# Mutating an antibody Fv against UPF0237 protein GT601_13760

The target was UPF0237 protein GT601_13760 from Acidaminobacter sp., possibly a single domain of it: MGAIQLKAVITVLGKDRPGIIAKIATALYEREVNIDDISQTIMQGLFTMVMIVDLGKLNTNIEELQAKMQEVENELGMQIRVKREEVFTAMHQI

The starting Fv, numbered sequentially along each chain, was: VH: QVQLLESGGKLVKPGGSLRLSCAASGFTFSSSYMIWIRQAPGKGLEWISYINPDGDEKIYADSLMGRFTISRDNAKNSLYLQMNSLRTEDTAVYYCARYGFTIDKENGQIEIYMHWGQGTLVTVSS VL: DIVMTQSPLSLPVTPGEPASISCRSSQSGLFLLLFILLEWYLQKPGQSPQLLIYLGSNRASGVPDRFSGSGSGTDFTLKISRVEAEDAGVYYCMQLHNSRLTFGGGTKVEIK

Modelled complex:
């Protein structure tokens, strides 16, 4: 385990429906990704969720994780984005 | 073309009741989320209430203290606001609004839209 | 309860100059979620409000690219890069939370 903890931000937006969190959490579990923080709400039928995840034990690479999330996005009809924490820090000023 | 037309605003005495209506056209009303928002003369916007497409989820601003009831009739493309125990501070233009979103099938991009009516004036005065 | 605090209350601007409007949310939580729950509205004189910015930084259909939204922590900013006469009106920030909508107090932009 390195001295620097690797993190990513996952955003999930779309029509509220059953199984959203379960599908995403399963994909993360299979890749040994821990969920450090999760916050979600529904905005007039729009499911809205932000997750902070720990990539320190990721058993693949961020590109594969992004590809898996794109697969989940297509299956659920949702917008799912995975960004590394350094990108999240740069967005601090948007 | 999306159109929302509020009606029923008039002068009422404190303690009175009034029912507002909003006639909708140009979109599928029965699948739309609907909102009431008011604006007191010379003041800002204040959200009042929200109702989901089926009409079984209704949420109100806490400041209303249970005095207002939102409802809809999907067969008539109409939204309603029943206002009871009216107070002078309820004097405002009342707007009907439609909130929604679309998701692009190719790239998952989300577009949010909000449509407003012209408003109807409610005056609560002795 | 969420409170949205806008500043300034009034902003006189010379045409062609930039404008910046601030909004602060009292809601705590993850910054990115608070940001994507933020919208900006413009009410032009004599008109109903219209949506300008949604999901923190996305421009609504037909809104010119001189409008941009940004944020840091619980502080959010609407910028107009070059103000035009048609931009006059009252600007409101709004944050969604659990199907509730909370508007800021508004900022009146006046063309000098």
């Amino acid at each position: 385990m390195g001295a620097i903890q690797l993190k990513a931000v996952i955003t999930v937006l779309g029509k509220d429906r059953p199984g959203i969190i379960a599908k995403i959490a399963t994909a993360l579990y299979e890749r040994e990704v821990n969920i450090d923080d999760i916050s979600q709400t529904i905005m007039q039928g729009l499911f809205t969720m932000v997750m902070i995840v720990d990539l320190g034990k990721l058993n693949t690479n961020i590109e594969e994780l992004q590809a898996k999330m794109q697969e989940v996005e297509n299956e659920l009809g949702m917008q799912i984005r995975v960004k590394r924490e350094e990108v999240f820090t740069a967005m601090h000023q948007i | 073309q999306v159109q929302l037309l509020e009606s029923g605003g008039k002068l009422v005495k404190p303690g009175g009741s009034l029912r507002l209506s909003c006639a909708a056209s140009g979109f599928t009303f029965s699948s739309s989320y609907m909102i009431w928002i008011r604006q007191a003369p010379g003041k800002g916007l204040e959200w009042i209430s929200y109702i989901n497409p089926d009409g079984d989820e209704k949420i109100y601003a806490d400041s209303l203290m249970g005095r207002f009831t939102i409802s809809r009739d999907n067969a008539k493309n109409s939204l309603y606001l029943q206002m009871n125990s009216l107070r002078t501070e309820d004097t405002a233009v009342y707007y009907c609004a439609r909130y929604g979103f679309t998701i692009d099938k190719e790239n998952g991009q989300i577009e949010i839209y909000m449509h407003w009516g012209q408003g109807t004036l409610v005056t609560v005065s002795s | 309860d969420i409170v949205m605090t806008q500043s300034p209350l009034s902003l006189p601007v010379t045409p062609g100059e930039p404008a910046s409007i601030s909004c602060r949310s009292s809601q705590s939580g993850l910054f990115l979620l608070l940001f994507i729950l933020l919208e900006w509205y413009l009410q032009k004189p004599g008109q109903s409000p219209q949506l300008l910015i949604y999901l923190g930084s996305n421009r609504a259909s037909g809104v010119p690219d001189r409008f941009s939204g940004s944020g840091s922590g619980t502080d959010f900013t609407l910028k107009i890069s070059r103000v035009e006469a048609e931009d006059a009106g009252v600007y409101y920030c709004m944050q969604l939370h659990n199907s509730r909508l909370t508007f800021g107090g508004g900022t009146k932009v006046e063309i000098k």

All structures and binding effects described here were predicted by a model, and none was measured in an experiment.

1. Light p.Phe31Met + p.Leu33Asn + p.Leu96Val underperformed in silico against the starting design, which remained the reference. In light CDR1, Leu33 had packed against target strand residues Ser39, Gln40, Thr48 and Val50. Asn33 hydrogen-bonded to Ser39 but gave up Gln40 and Thr48, perhaps a poor trade of coverage for polarity. Light Met31 lost a faint contact with target His92, while light Val96 still reached target Met43.

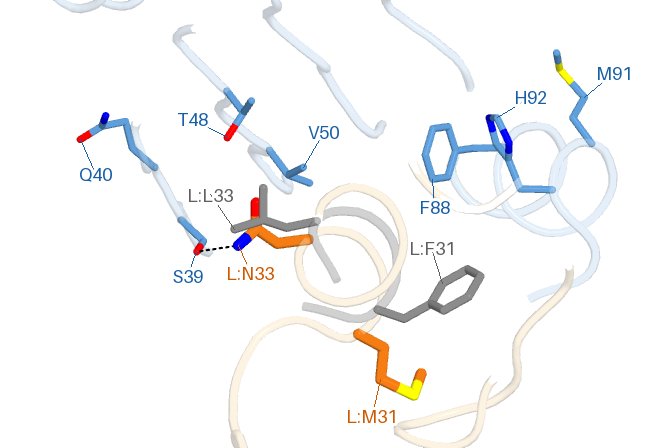
Light p.Leu33Asn and p.Phe31Met near target Ser39, Thr48, Val50 and His92, with old side chains gray, new ones orange and target residues blue. Dashes in these pictures mark polar contacts in a single prediction; only those that persist from model to model count as bonds in the text.

2. Heavy p.Phe101Lys + light p.Phe31Tyr + p.Leu37Tyr was far less likely to bind, by the model, and gave no reliable pose. Heavy Phe101, in CDR3, had rested on target Gly14, Lys15, Gly45 and Leu46, and light Leu37 on target Thr41 and Met43. A positive charge beside target Lys15 could have been unfavorable, as could the bulkier light Tyr37.

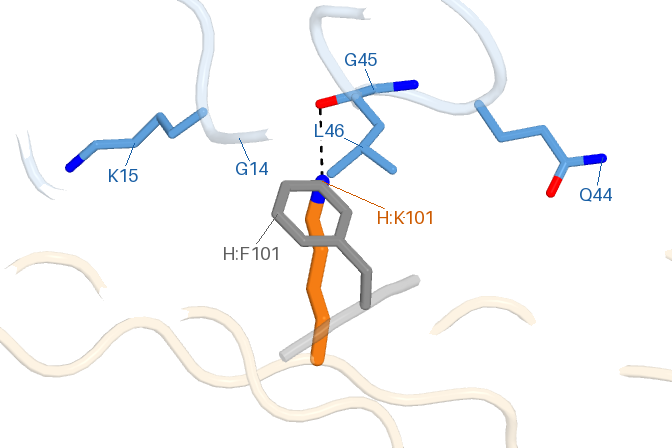
Heavy p.Phe101Lys with target Gly14, Lys15, Gly45 and Leu46.

3. With heavy p.Ile35Met + p.Ile112Leu + light p.Leu101Tyr, predicted binding was essentially unchanged, and the reference stayed. Light Leu101 had only grazed target loop residue Gln44, whereas Tyr101 packed against it and formed a hydrogen bond. Heavy Met35 remained marginal and heavy Leu112 made no lasting contact. Losses elsewhere may have offset the gain: heavy Phe101 traded target Lys15 and Gly45 for Met43, and heavy Asn107 lost its backbone hydrogen bond to target Arg81.

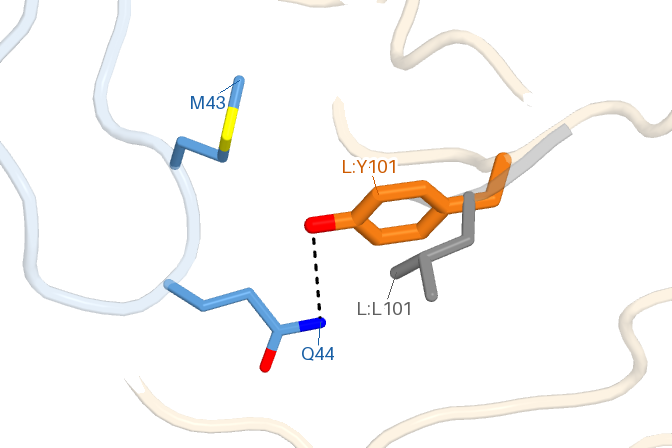
Light p.Leu101Tyr with target Met43 and Gln44.

4. Heavy p.Ile103Val alone performed on a par with the reference in silico and was not retained. Ile103, in CDR3, had packed on target Gly14, while the shorter valine only brushed target Gly77. Heavy Gly108 also lost its backbone hydrogen bond to target Gln79. Neither contact appeared essential in this setting.

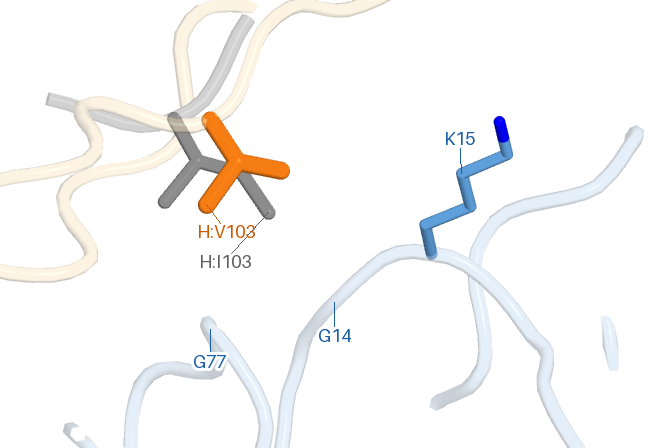
Heavy p.Ile103Val with target Gly14, Lys15 and Gly77.

5. Heavy p.Tyr33Phe + light p.Leu30Ile + p.Leu55Phe was predicted to destabilize the complex and was set aside. Heavy Phe33 kept the tyrosine's contacts with target Gln44 and Gly45. Light Ile30 held target Asp37 and Val50 but lost Ser39, and light Phe55 added target Leu46 to its contact with Leu13. The bond between heavy Gly108 and target Gln79 disappeared again. These small shifts did not clearly explain the decline.

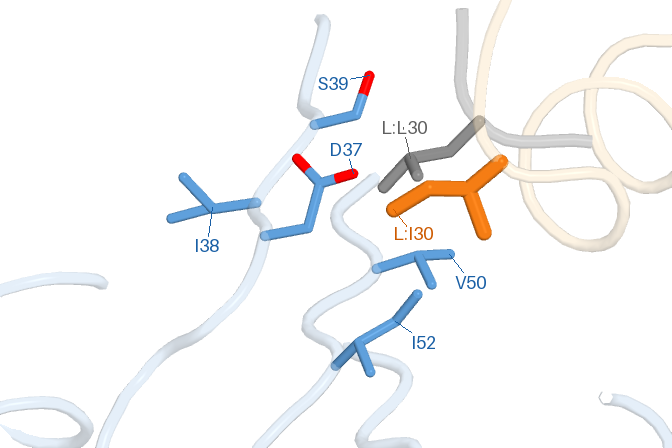
Light p.Leu30Ile with target Asp37, Ser39 and Val50.

6. For heavy p.Phe101His + p.Ile110Leu + light p.Phe35Ile, predicted binding was reduced, so the reference held. Heavy His101 kept target Lys15 and Leu46 but lost Gly14 and Gly45, suggesting that a smaller, more polar ring covered this patch less well. Heavy Leu110 preserved packing on target Leu13, Leu46 and Gln79 and gained a backbone hydrogen bond to Gln79, while heavy Gly108 lost its own. Light Ile35 scarcely reached the target, and light Leu37 lost target Thr41.

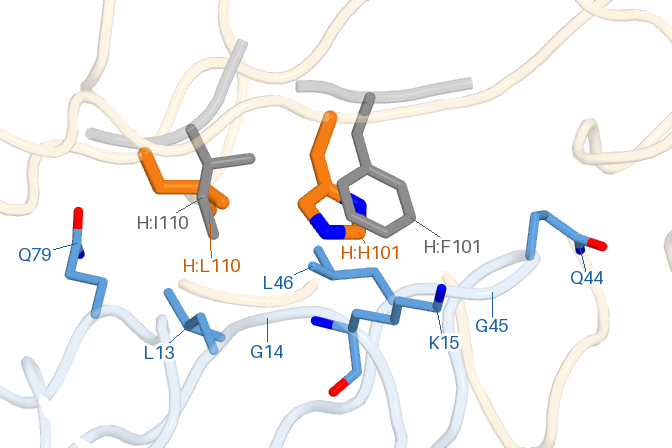
Heavy p.Phe101His and p.Ile110Leu with target Leu13, Lys15, Leu46 and Gln79.

7. Heavy p.Ile103Val + light p.Leu30Ile + p.Ser99Arg outperformed the reference in silico and replaced it. This time light Ile30 kept target Asp37, Ser39 and Val50 and added Ile38. Heavy Val103 made only glancing contacts, and light Arg99 gave up the serine's backbone hydrogen bond to target Gln44 without a steady replacement. Broader strand packing may have helped, but Ile30 had also appeared in candidate 5, so its value was uncertain and possibly depended on the accompanying mutations.

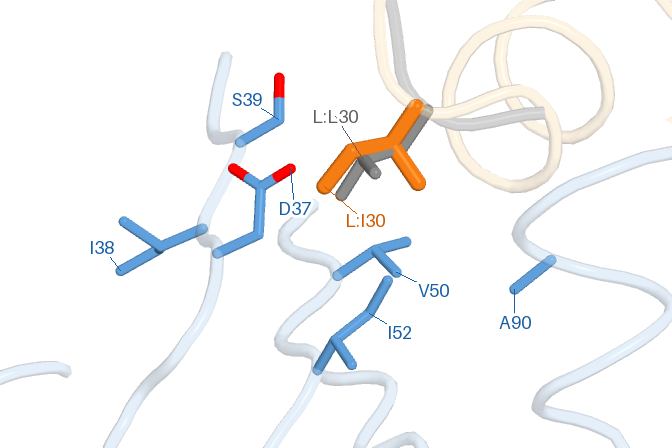
Light p.Leu30Ile with target Asp37, Ile38, Ser39 and Val50.

8. Heavy p.Phe101Ile + p.Gly108Gln + light p.Leu32Lys underperformed the new reference by a wide margin in silico, with no dependable pose. The candidate removed the heavy-chain ring from target Lys15, Gly45 and Leu46, and added a side chain where heavy Gly108 had bonded to target Gln79. It also put a charge where light Leu32 had packed on target Thr11 and Val50, which would be costly if buried. The effects could not be separated.

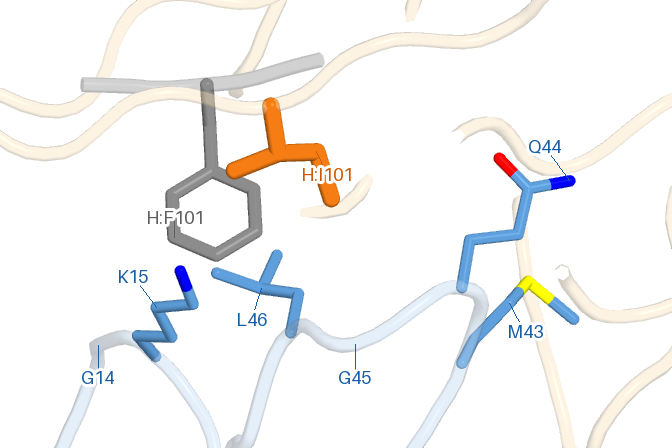
Heavy p.Phe101Ile with target Lys15, Gly45 and Leu46.

9. The modelled interface improved with heavy p.Tyr99Ser, and this candidate became the reference. The CDR3 tyrosine had packed against target Gln44, whereas the serine hydrogen-bonded to it. Light Ile30 also gained target Ile52, and light Ile36 gained target Leu13. As the only mutation, it could be credited with the improvement. A small hydroxyl side chain probably suited the glutamine's amide and may have let the light chain settle closer.

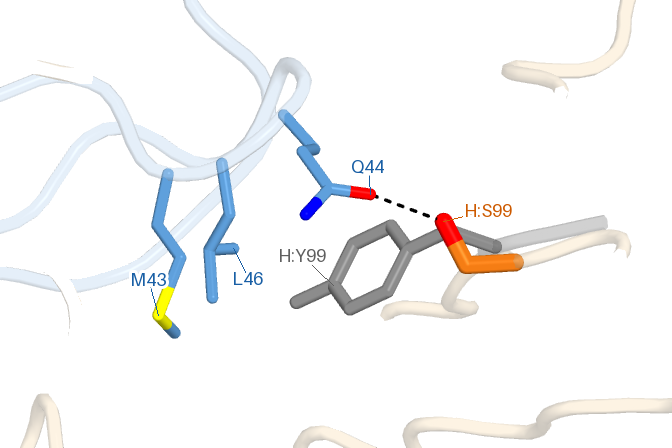
Heavy p.Tyr99Ser with target Met43, Gln44 and Leu46.

10. Heavy p.Val103Phe + p.Gly108Ser + light p.Leu101Phe left predicted binding about the same and was not carried forward. Heavy Phe103 packed on target Gly77, Met78 and Gln79, and light Phe101 on target Met43 and Gln44, where their predecessors had made only faint contacts. Heavy Ser108 exchanged the bond to target Gln79 for hydrogen bonds to Glu73 and Arg81. However, light Ile30 lost target Val50 and light Ile36 lost target Leu13, possibly cancelling those gains.

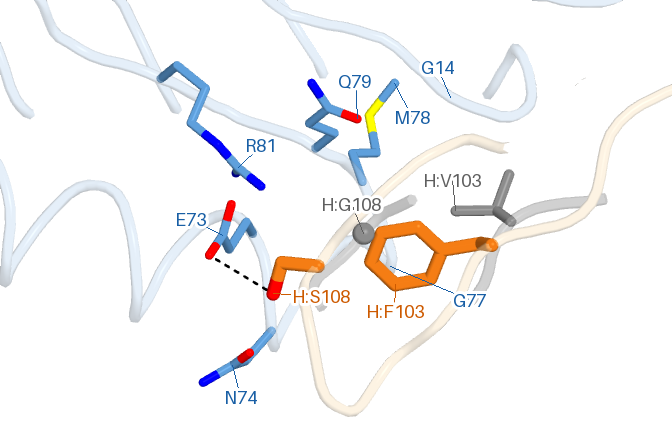
Heavy p.Gly108Ser and p.Val103Phe with target Glu73, Gly77, Met78, Gln79 and Arg81.

11. Under heavy p.Asn107Asp + light p.Phe31Asn + p.Ile36Gln, the modelled interface deteriorated sharply, and the reference stood. Heavy Asp107 lost the backbone hydrogen bond to target Arg81 and formed no salt bridge. Light Ile36 had packed on target Leu13 and Thr48, but Gln36 merely skimmed Thr11 and Leu13. Light Asn31 left target His92 and bonded to Ser39. The pose shifted, and light Leu32 lost target Thr11 and Val50, suggesting that the new polar groups had unsettled the hydrophobic packing of CDR1.

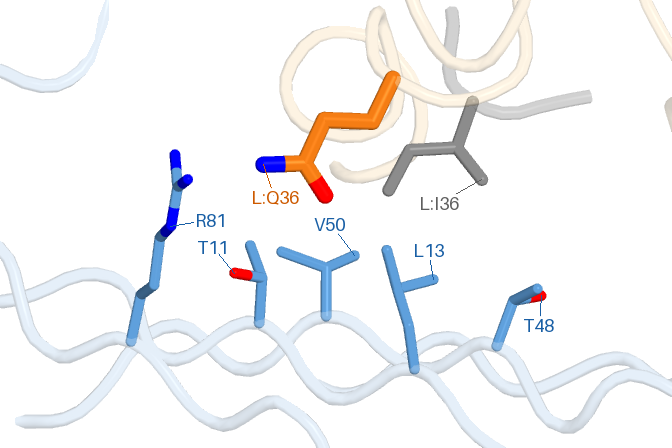
Light p.Ile36Gln with target Thr11, Leu13 and Thr48.

12. Heavy p.Ser99Tyr + p.Phe101Asp + light p.Leu33Phe greatly reduced predicted binding, and no credible pose emerged. Heavy Tyr99 reversed the gain of candidate 9, and heavy Asp101 replaced the ring on target Lys15, Gly45 and Leu46 with a small charged group. Light Phe33 may also have crowded target Ser39, Thr48 and Val50. Any attraction between the aspartate and target Lys15 did not rescue the candidate.

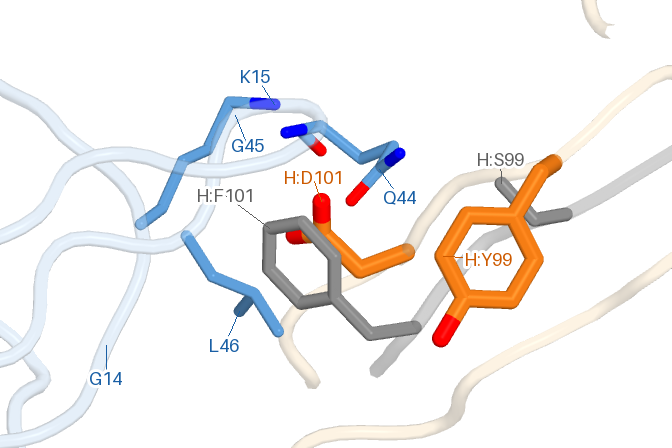
Heavy p.Phe101Asp and p.Ser99Tyr with target Lys15, Gln44, Gly45 and Leu46.

13. Heavy p.Gly108Lys + light p.Leu33His + p.Leu96Trp was predicted to stabilize the complex and became the reference. Heavy Lys108 kept the backbone hydrogen bond to target Gln79 and added packing on Glu73, Gly77, Met78 and Gln79. Light His33 retained the leucine's contacts, extended to target Gln40 and Thr41, and hydrogen-bonded to Ser39 and Thr48. A compact polar ring plausibly suited this hydroxyl-rich surface. Light Trp96 reached target Gln44 as well as Met43, although light Ile36 lost target Leu13. No single mutation could take the credit.

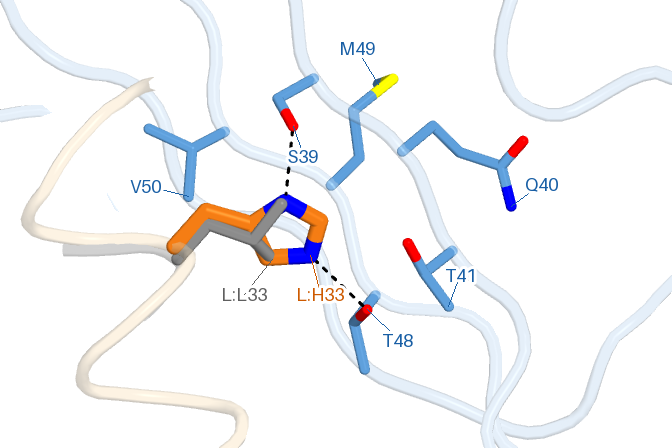
Light p.Leu33His with target Ser39, Gln40, Thr41, Thr48 and Val50.

14. By the model, heavy p.Tyr33Gln + p.Lys108Ile + light p.Phe31Trp was much less likely to bind, and it was discarded. Heavy Gln33 hydrogen-bonded to the backbone of target Gln44 and Gly45 but lost the tyrosine's packing on Gly45. Heavy Ile108 touched the same residues as the lysine, yet lacked both the backbone bond to target Gln79 and a positive charge near target Glu73. Light Trp31 lost a slight contact with target Ala90. These changes only partly explained so large a drop.

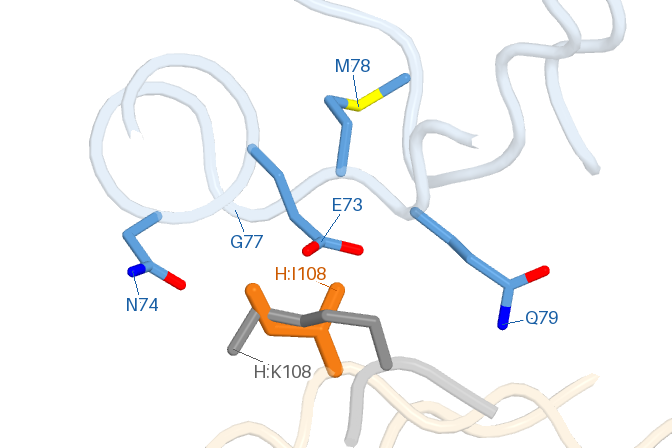
Heavy p.Lys108Ile with target Glu73, Gly77, Met78 and Gln79.

15. Heavy p.Ile35Val + p.Ile112Val + light p.Phe35Ser strongly underperformed in silico, leaving the reference in place. Heavy Val35 kept only a faint contact with target Gln44, and heavy Val112 lost target Leu46. Light position 35 had no steady contact either way. The pose moved: new hydrogen bonds formed to target Gly45 and Asn74, but light Leu32 lost target Thr11 and light His33 lost its bond to target Ser39. The larger side chains may have been supporting the binding loops.

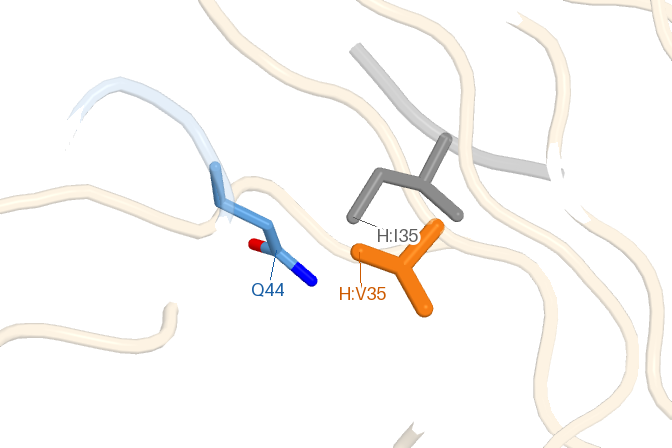
Heavy p.Ile35Val with target Gln44.

Candidate 13 was the best overall, far outperforming the start in silico with a confidently predicted interface. It carried heavy p.Tyr99Ser + p.Ile103Val + p.Gly108Lys and light p.Leu30Ile + p.Leu33His + p.Leu96Trp + p.Ser99Arg.

Its sequence was: VH: QVQLLESGGKLVKPGGSLRLSCAASGFTFSSSYMIWIRQAPGKGLEWISYINPDGDEKIYADSLMGRFTISRDNAKNSLYLQMNSLRTEDTAVYYCARSGFTVDKENKQIEIYMHWGQGTLVTVSS VL: DIVMTQSPLSLPVTPGEPASISCRSSQSGIFLHLFILLEWYLQKPGQSPQLLIYLGSNRASGVPDRFSGSGSGTDFTLKISRVEAEDAGVYYCMQWHNRRLTFGGGTKVEIK

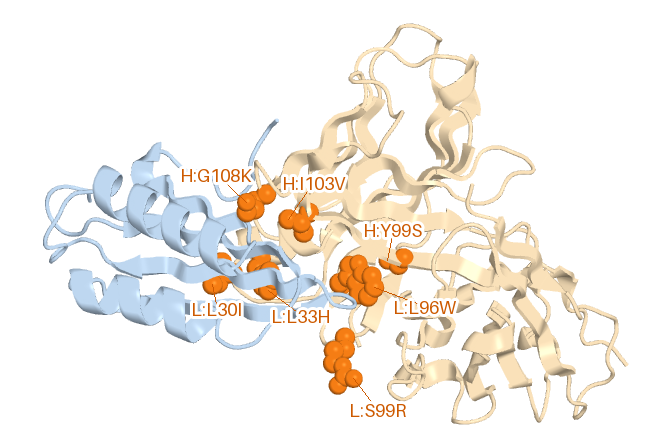
The final complex, with the target pale blue, the binder pale orange and side chains that differ from the start as orange spheres.

On the target's strands, the predictions favored aliphatic residues at light 30, 32, 36, 37 and 55, covering target Thr11, Leu13, Met43, Thr48, Val50 and Ile52. They also favored histidine at light 33, both packing against and bonding to target Ser39 and Thr48. Around target Gln44, the best-supported choice was a small hydrogen-bonding residue at heavy 99, accompanied by aromatics at heavy 33 and 50 and light 96. Target Lys15, Gly45 and Leu46 were best served by phenylalanine at heavy 101, with isoleucines at heavy 110 and 112 also on Leu46. Lysine at heavy 108 suited target Glu73 and Gly77 to Gln79.

The predictions argued against replacing heavy Phe101 or Tyr33, putting charged or polar residues at light 32 or 36, and trimming heavy Ile35 and Ile112. Replacements of light Phe31 or Phe35 also appeared only in poorer candidates, despite their sparse contacts. All these warnings came from combined mutations and so remained inferences. Throughout, a new hydrogen bond was no guarantee of better predicted binding, particularly when existing packing was lost.